# Fitting a nanobody to a GCN5-related N-acetyltransferase

A surface that mixes aromatic and aliphatic side chains with charged groups poses a chemical problem: a binder must cover the greasy parts without stranding polar atoms away from water. A site on the GCN5-related N-acetyltransferase of Ferrimonas balearica set this problem for a nanobody. All structures and binding effects described here were computed, and none was tested by experiment.

Target sequence: MPLTTLLNGQSLPLKGEFHVRLMHEADLTACCTMLNDPQVNRHLFFAPASDEVYHGHLGPLLSRDAQRHAPVLAIVDAEQRFVGMAGLTKSGDKGVYELGYQLSAAAWGHGLATAASRLLLAIGFDELGATEIKADCYDSNQASKRVLEKTGLGRTIKEYGYFENGTIDRCWFAISEAQYRRSQQVAGTVTEKPAVAA

Starting nanobody: EVQLVESGGGLVQPGGSLTLSCAASGFTFSVFPMAWYRQAPGKKRELVAYISSGGGTDYMKSVKGRFTISRDNAKNSVYLQMNSLRAEDTAVYYCAARILSGLGTYWGQGTLVTVSS

Computed backbone of the complex, before any changes:
Amino acid sequence: MPLTTLLNGQSLPLKGEFHVRLMHEADLTACCTMLNDPQVNRHLFFAPASDEVYHGHLGPLLSRDAQRHAPVLAIVDAEQRFVGMAGLTKSGDKGVYELGYQLSAAAWGHGLATAASRLLLAIGFDELGATEIKADCYDSNQASKRVLEKTGLGRTIKEYGYFENGTIDRCWFAISEAQYRRSQQVAGTVTEKPAVAA
Amino acid sequence: EVQLVESGGGLVQPGGSLTLSCAASGFTFSVFPMAWYRQAPGKKRELVAYISSGGGTDYMKSVKGRFTISRDNAKNSVYLQMNSLRAEDTAVYYCAARILSGLGTYWGQGTLVTVSS
Repeated sequence: MPLTTLLNGQSLPLKGEFHVRLMHEADLTACCTMLNDPQVNRHLFFAPASDEVYHGHLGPLLSRDAQRHAPVLAIVDAEQRFVGMAGLTKSGDKGVYELGYQLSAAAWGHGLATAASRLLLAIGFDELGATEIKADCYDSNQASKRVLEKTGLGRTIKEYGYFENGTIDRCWFAISEAQYRRSQQVAGTVTEKPAVAA
Repeated sequence: EVQLVESGGGLVQPGGSLTLSCAASGFTFSVFPMAWYRQAPGKKRELVAYISSGGGTDYMKSVKGRFTISRDNAKNSVYLQMNSLRAEDTAVYYCAARILSGLGTYWGQGTLVTVSS
């Protein structure tokens, strides 16, 4: 069970030499540096910002209790350096989570966002009782759209013009538990509606 | 633990007014942009109003001029003043706090507004 392994303080291989572990408050300095990189923050609401702003947003997600219910992962290289984060956060609706990620510019192009997102779908649906996982990005953010689609989320709604700095549309993506379970089935074992005894 | 608790919903006549409140706890409220969303039966959730951490506001077209979003950072609260209510405003209204882009949103449980004669 990936979440159990992470909660025991262990790392998991992600892709190539990169690993994931639970994000700690000690990672916040590196995370703030990443978020203040102009290449990273061109599609972020609050960036560049002070450490206080980032700590106010991220700190509540990193407590032990929060991580048991919705993990936030640090993505690290072979030398254990922080190169990104990815996580789930609870929605107000029961069983609904939101998926998010950010990578340092130097870590782009290795498929890490897709790999971390796939791991988080498995954690959400297999271990946390998720019924739906959602994500959003700005309409202009083609790289994020590709990651979300490769991860298996489908486009749902578009929010028009409401967000900071003028007319910037947001695209929402989602995957239901049923859609996730279908994507996990072996192609040669196509099952019509199974008979279920009452 | 992050909590957003909406209140102030109820039954109101067309043309009437309501004020919704959202009390926030478990995070540094003053650095979060806040929003009100609504969801009518059988419809998708839609953004109604938005307020940045610095107080800048924006509204969906059908409510602009009738609804006002505001915040009180000392009370960790966000409000939606709804005037000139119409039947089409009937929905469950949700308070939301936008986490840094790419990590999601904190959501409240919602409060029902019914506009009916």

Numbering runs sequentially along each chain and follows no antibody scheme. Each mutant was made from the best design so far and compared with it.

## CDR3 and the target's strands

The first mutant combined S101L and T105P in CDR3, where Ser101 and Thr105 had made backbone hydrogen bonds to the target's Gln102 and Glu98, respectively. Relative to the starting design, the pair was predicted to disfavor complex formation. No reliable pose emerged. Leucine may have been too bulky, or proline may have disturbed backbone hydrogen bonding, but the two effects could not be separated.

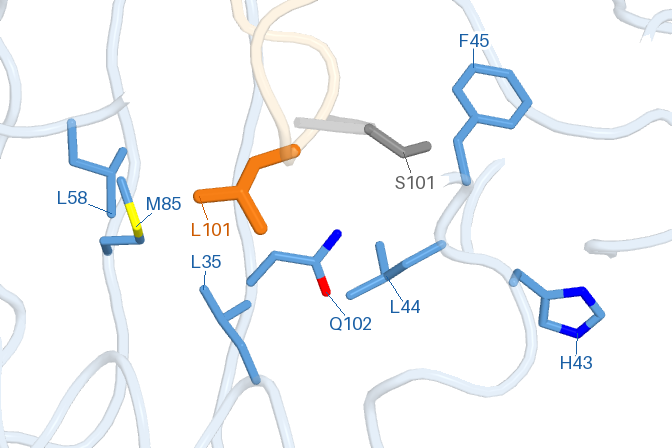
S101L beside target Leu35, Leu58 and Gln102, with the old side chain gray, the new one orange and target residues blue. Only one of the repeated predictions is pictured each time, with dashes for its possible hydrogen bonds; only those that persist from model to model count as bonds in the text.

R98L came with G104K. The binder's Arg98 had formed a salt bridge with target Asp136 and lain against Phe45 and the like-charged Arg170, while its Gly104 only grazed target Thr89 and Glu98. This complex was predicted to bind far less tightly, and its geometry was uncertain. Losing the salt bridge and crowding the glycine position were both plausible costs.

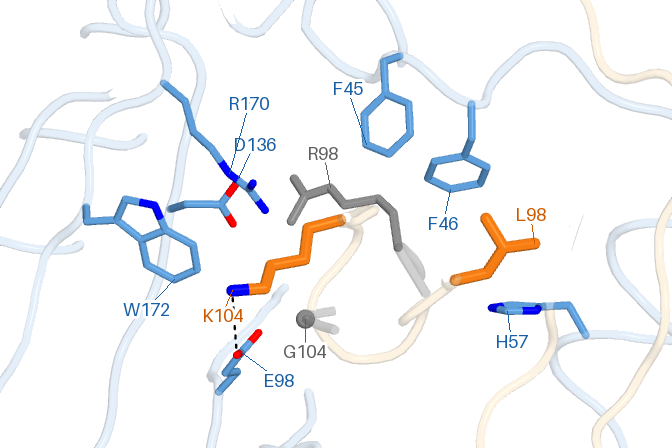
R98L and G104K with target Phe45, Glu98, Asp136 and Arg170.

G102L replaced a binder glycine that had lightly brushed the target from Leu99 to Gln102. The expected effect was much weaker binding. The nanobody could not be placed with confidence, but leucine probably lacked room so close to the strand. A residue with little contact does not necessarily border empty space.

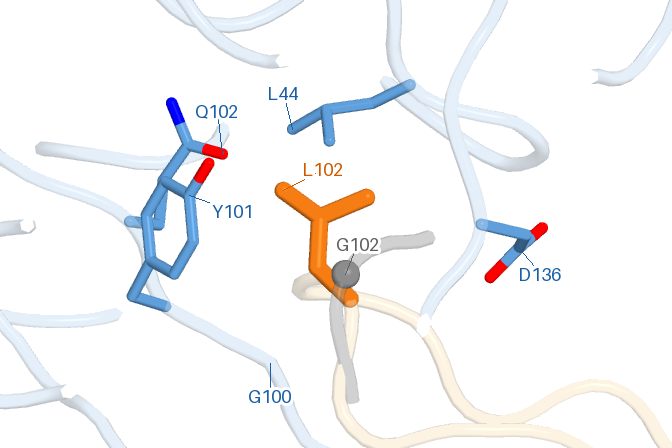
G102L beside target Gly100, Tyr101 and Gln102.

Y106R changed a CDR3 tyrosine that had rested on target Leu61. Here, modeled binding got much worse. With no trustworthy pose, the reason remained an inference: a flexible, charged side chain was probably a poor substitute for a ring beside leucine.

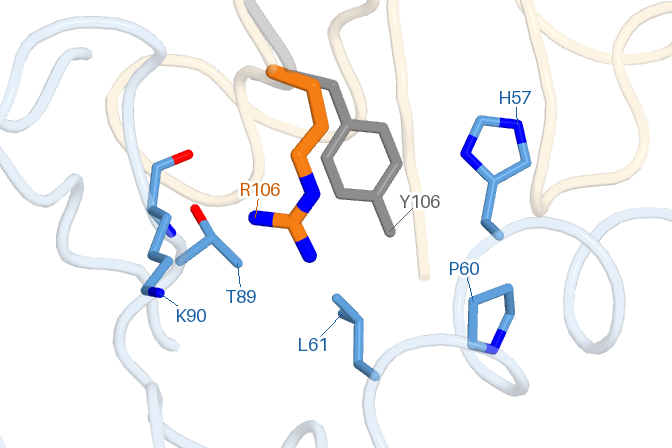
Y106R laid onto the earlier design's pose, near target Pro60, Leu61 and Lys90.

G102L and G104P together replaced both CDR3 glycines, which had skimmed the target's strands near Gly100 and Thr89, respectively. This mutant was predicted to underperform the starting design by a wide margin, and no dependable arrangement was found. Because G102L had been very costly alone, the result said little about proline.

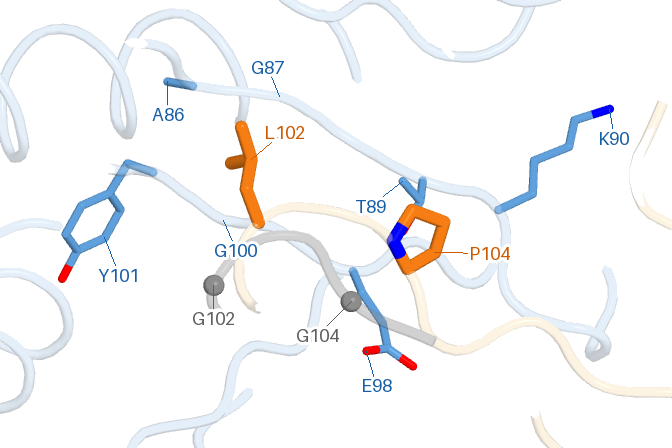
G102L and G104P laid onto the earlier design's pose, with target Thr89, Glu98 and Gly100.

I99L was paired with L103K. The binder's Ile99 had touched target Thr89, and its Leu103 had packed against target Met85 and Gly100, with a backbone hydrogen bond to Thr89. The computed verdict was unfavorable, so the starting design stayed in place. The new contacts were unresolved. Putting a charge in a nonpolar spot seemed the likelier cost, although neither mutation was isolated.

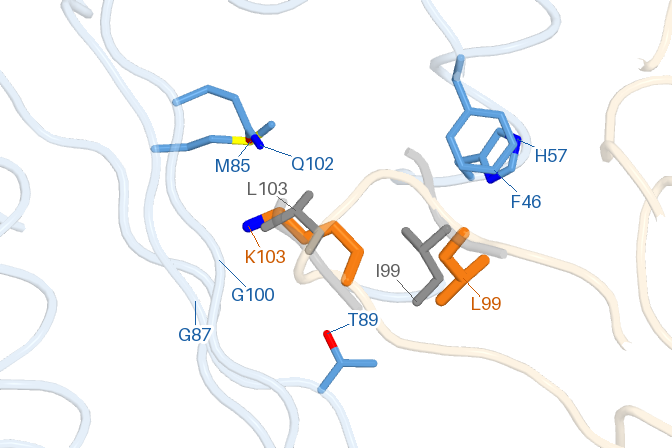
L103K and I99L with target Met85, Thr89 and Gly100.

## CDR3, CDR1 and the target's helices

I99S and S101T altered the binder's Ile99, which had leaned on target Thr89, and its Ser101, which had a backbone hydrogen bond to target Gln102. Relative to the starting design, they were predicted to favor complex formation, and both were carried forward.

The new Ser99 only grazed target His57, whereas Thr101 packed against target Leu35 and Leu58. The binder's framework gained contacts with target Ile157, Glu159 and Tyr160, although its Met60 left target Tyr162 and its Leu103 lost the bond to Thr89. Threonine's extra methyl group plausibly suited the leucines, but either mutation could have driven the gain.

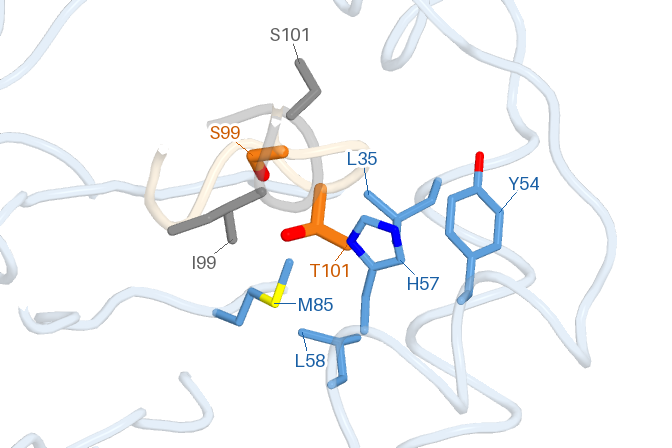
S101T and I99S, with the old binder laid onto the new pose, near target Leu35, His57 and Leu58.

F32Y in CDR1 accompanied L103T. The binder's Phe32 had touched target His57, and its Leu103 by now sat among target Val72, Met85, Gly87 and Gly100. The complex was expected to bind less tightly than the best design so far. Tyr32 kept the histidine contact, but Thr103 reached only Gly100, and some framework contacts disappeared. The shorter, more polar threonine may have underfilled the pocket, though a cost from F32Y could not be excluded.

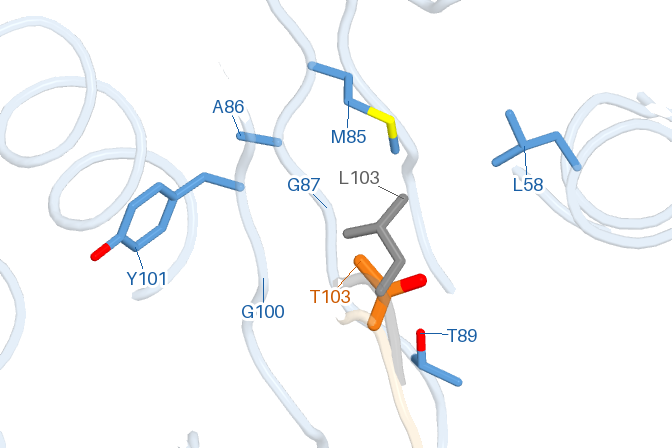
L103T among target Met85, Gly87 and Gly100.

P33D replaced a CDR1 proline that had lain against target Phe46. The predicted effect was weaker binding. Asp33 still met the ring, but elsewhere contacts with target Phe45, Glu159 and Tyr162 were lost, while a backbone bond to target Ser91 appeared. A carboxylate against phenylalanine probably gave up water without gaining a polar partner.

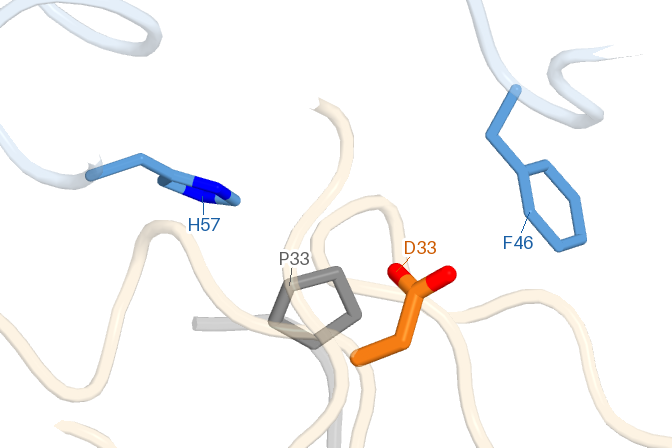
P33D beside target Phe46 and His57.

## CDR2 and the flanks of CDR3

S52N and G56S in CDR2 came with T105S in CDR3. The binder's Ser52 and Gly56 had made no lasting target contact, while its Thr105 had a backbone hydrogen bond to target Glu98. Modeled binding got better, and all three mutations were kept.

Asn52 reached target Phe46, Ser56 stayed out of steady contact, and Ser105 only brushed Glu98. The binder's Met60 also gained target Phe163. Better coverage of the two rings might explain the result, but no single mutation could take the credit.

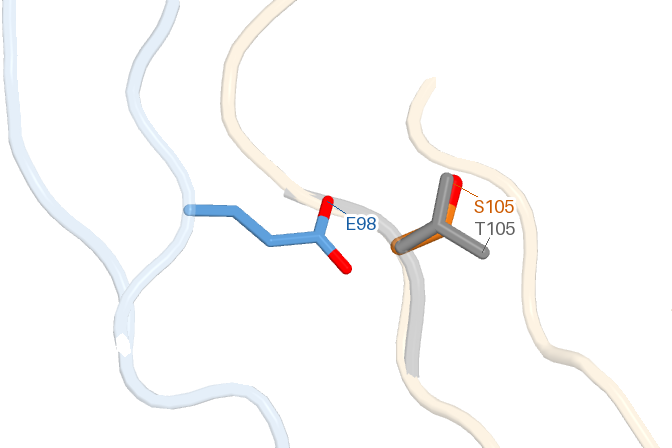
T105S beside target Glu98.

V31W, R98K and L100S were introduced together. The binder's Val31 had contacted target Val53, Gly56 and His57, its Arg98 had formed salt bridges with target Asp136 and Glu159, and its Leu100 had nestled among target Phe46, Tyr54 and His57. This mutant was predicted to fall far short of the best design so far.

Trp31 touched Phe46 instead of the helix, and Lys98 kept only the Asp136 salt bridge. Ser100 hydrogen-bonded to His57 but lost Tyr54, and the framework shed contacts with target Tyr162 and Phe163. Any of these losses could have contributed.

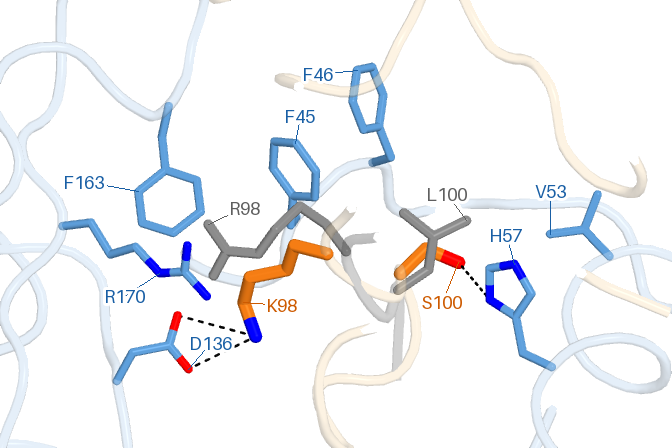
L100S and R98K with target Phe46, His57, Asp136 and Arg170.

D58W, L100Y and G104K changed the binder's Asp58, which had touched target Phe163, its Leu100 among the target's rings, and its Gly104, just within reach of target Thr89. The computed call was strongly unfavorable, with no convincing pose. All three side chains grew, so crowding was a reasonable guess, although its location was unknown.

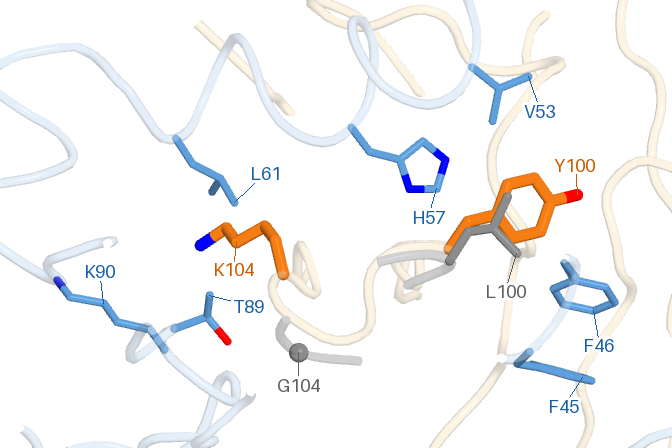
L100Y and G104K with target Phe46, His57 and Thr89.

## The Met85 pocket and the rings around Phe46

L103Q alone replaced the binder leucine seated among target Val72, Met85, Gly87 and Gly100. Relative to the best design so far, it was predicted to disfavor complex formation. Gln103 retained Met85 and hydrogen-bonded to the backbone of Gly100, but no longer packed against Val72 or Gly87, and some framework contacts went too. The new bond apparently did not repay the lost nonpolar packing, consistent with the mutants carrying lysine or threonine here.

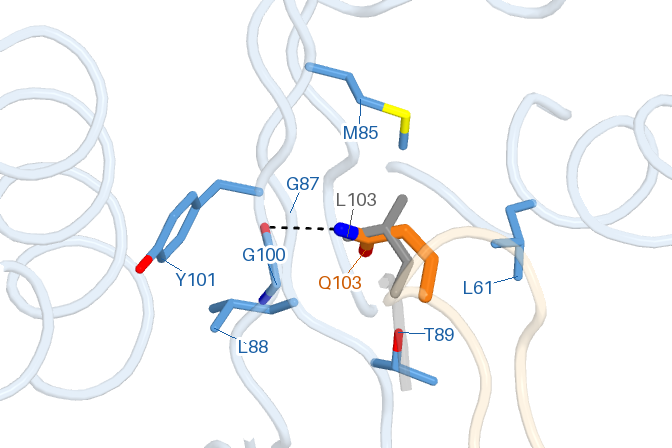
L103Q among target Met85, Gly87 and Gly100.

L100P changed the CDR3 leucine that had contacted target Phe46, Tyr54 and His57. The complex was predicted to bind more tightly, and the mutation was retained. Pro100 kept those partners and added target Ala49. The binder's Ser99 and Ser105 gained hydrogen bonds to target His57 and Glu98, respectively, although some framework contacts were lost. Proline may have steadied the loop while still offering a nonpolar face to the rings.

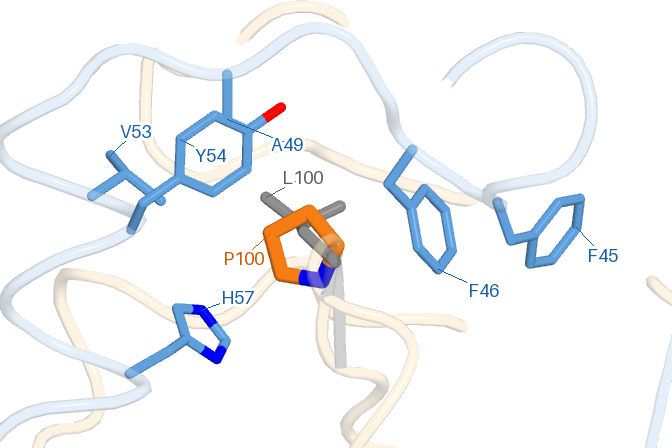
L100P with target Phe46, Ala49, Tyr54 and His57.

P33L replaced the CDR1 proline resting on target Phe46. The expected effect was stronger binding, and the mutation was kept. Leu33 met the same ring, while the binder's Pro100 traded Phe46 for target Val53. Its Thr101 took over hydrogen bonding to target His57 from Ser99 and gained a backbone bond to target Gln102. Taken with P33D, this suggested that Phe46 preferred a nonpolar neighbor and had room for one larger than proline.

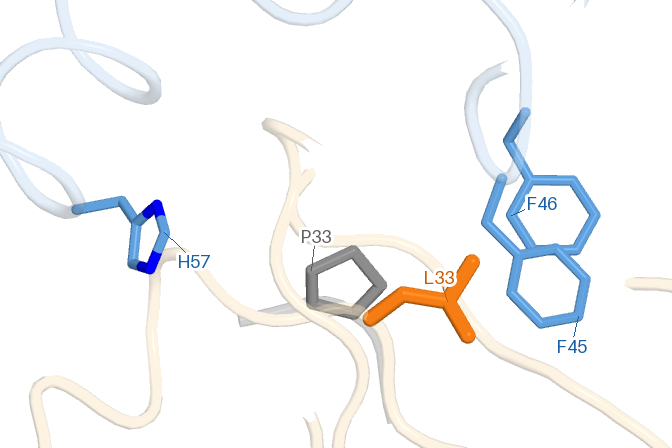
P33L beside target Phe45, Phe46 and His57.

## The whole interface

The best design overall carried P33L, S52N, G56S, I99S, L100P, S101T and T105S. It was predicted to bind far better than the starting nanobody, and its interface was modeled with confidence.

Final sequence: EVQLVESGGGLVQPGGSLTLSCAASGFTFSVFLMAWYRQAPGKKRELVAYINSGGSTDYMKSVKGRFTISRDNAKNSVYLQMNSLRAEDTAVYYCAARSPTGLGSYWGQGTLVTVSS

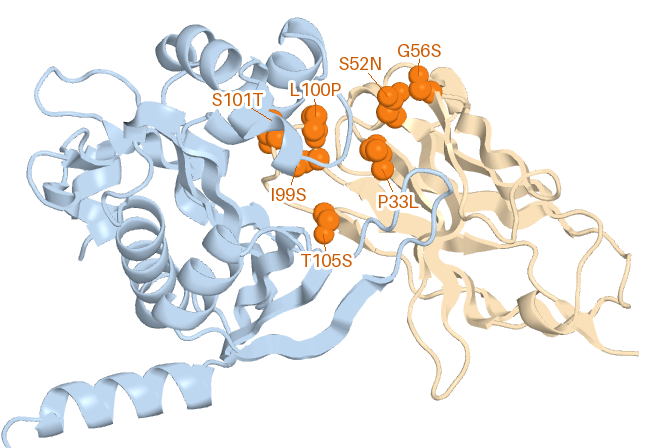
The final complex, with the target pale blue, the binder pale orange and side chains that differ from the start as orange spheres.

The predictions favored nonpolar side chains of moderate size at the heart of the interface: leucine at binder position 33 against target Phe46, proline at 100 against target Val53, Tyr54 and His57, and leucine at 103 by target Val72 and Met85. Threonine at binder position 101 offered both packing and hydrogen bonding, and arginine at 98 paired with target Asp136 and Glu159, although neither position was changed alone. Around this core, the binder's Val31 and Phe32 lay on the target's helix, and its framework followed the target from Ile157 to Glu164.

The predictions also favored keeping the binder's Gly102 and Tyr106 and, less certainly, Gly104, which was replaced only in combinations. They argued against bulk at 102, aspartate at 33, arginine at 106 and polar side chains at 103, even one that added a hydrogen bond.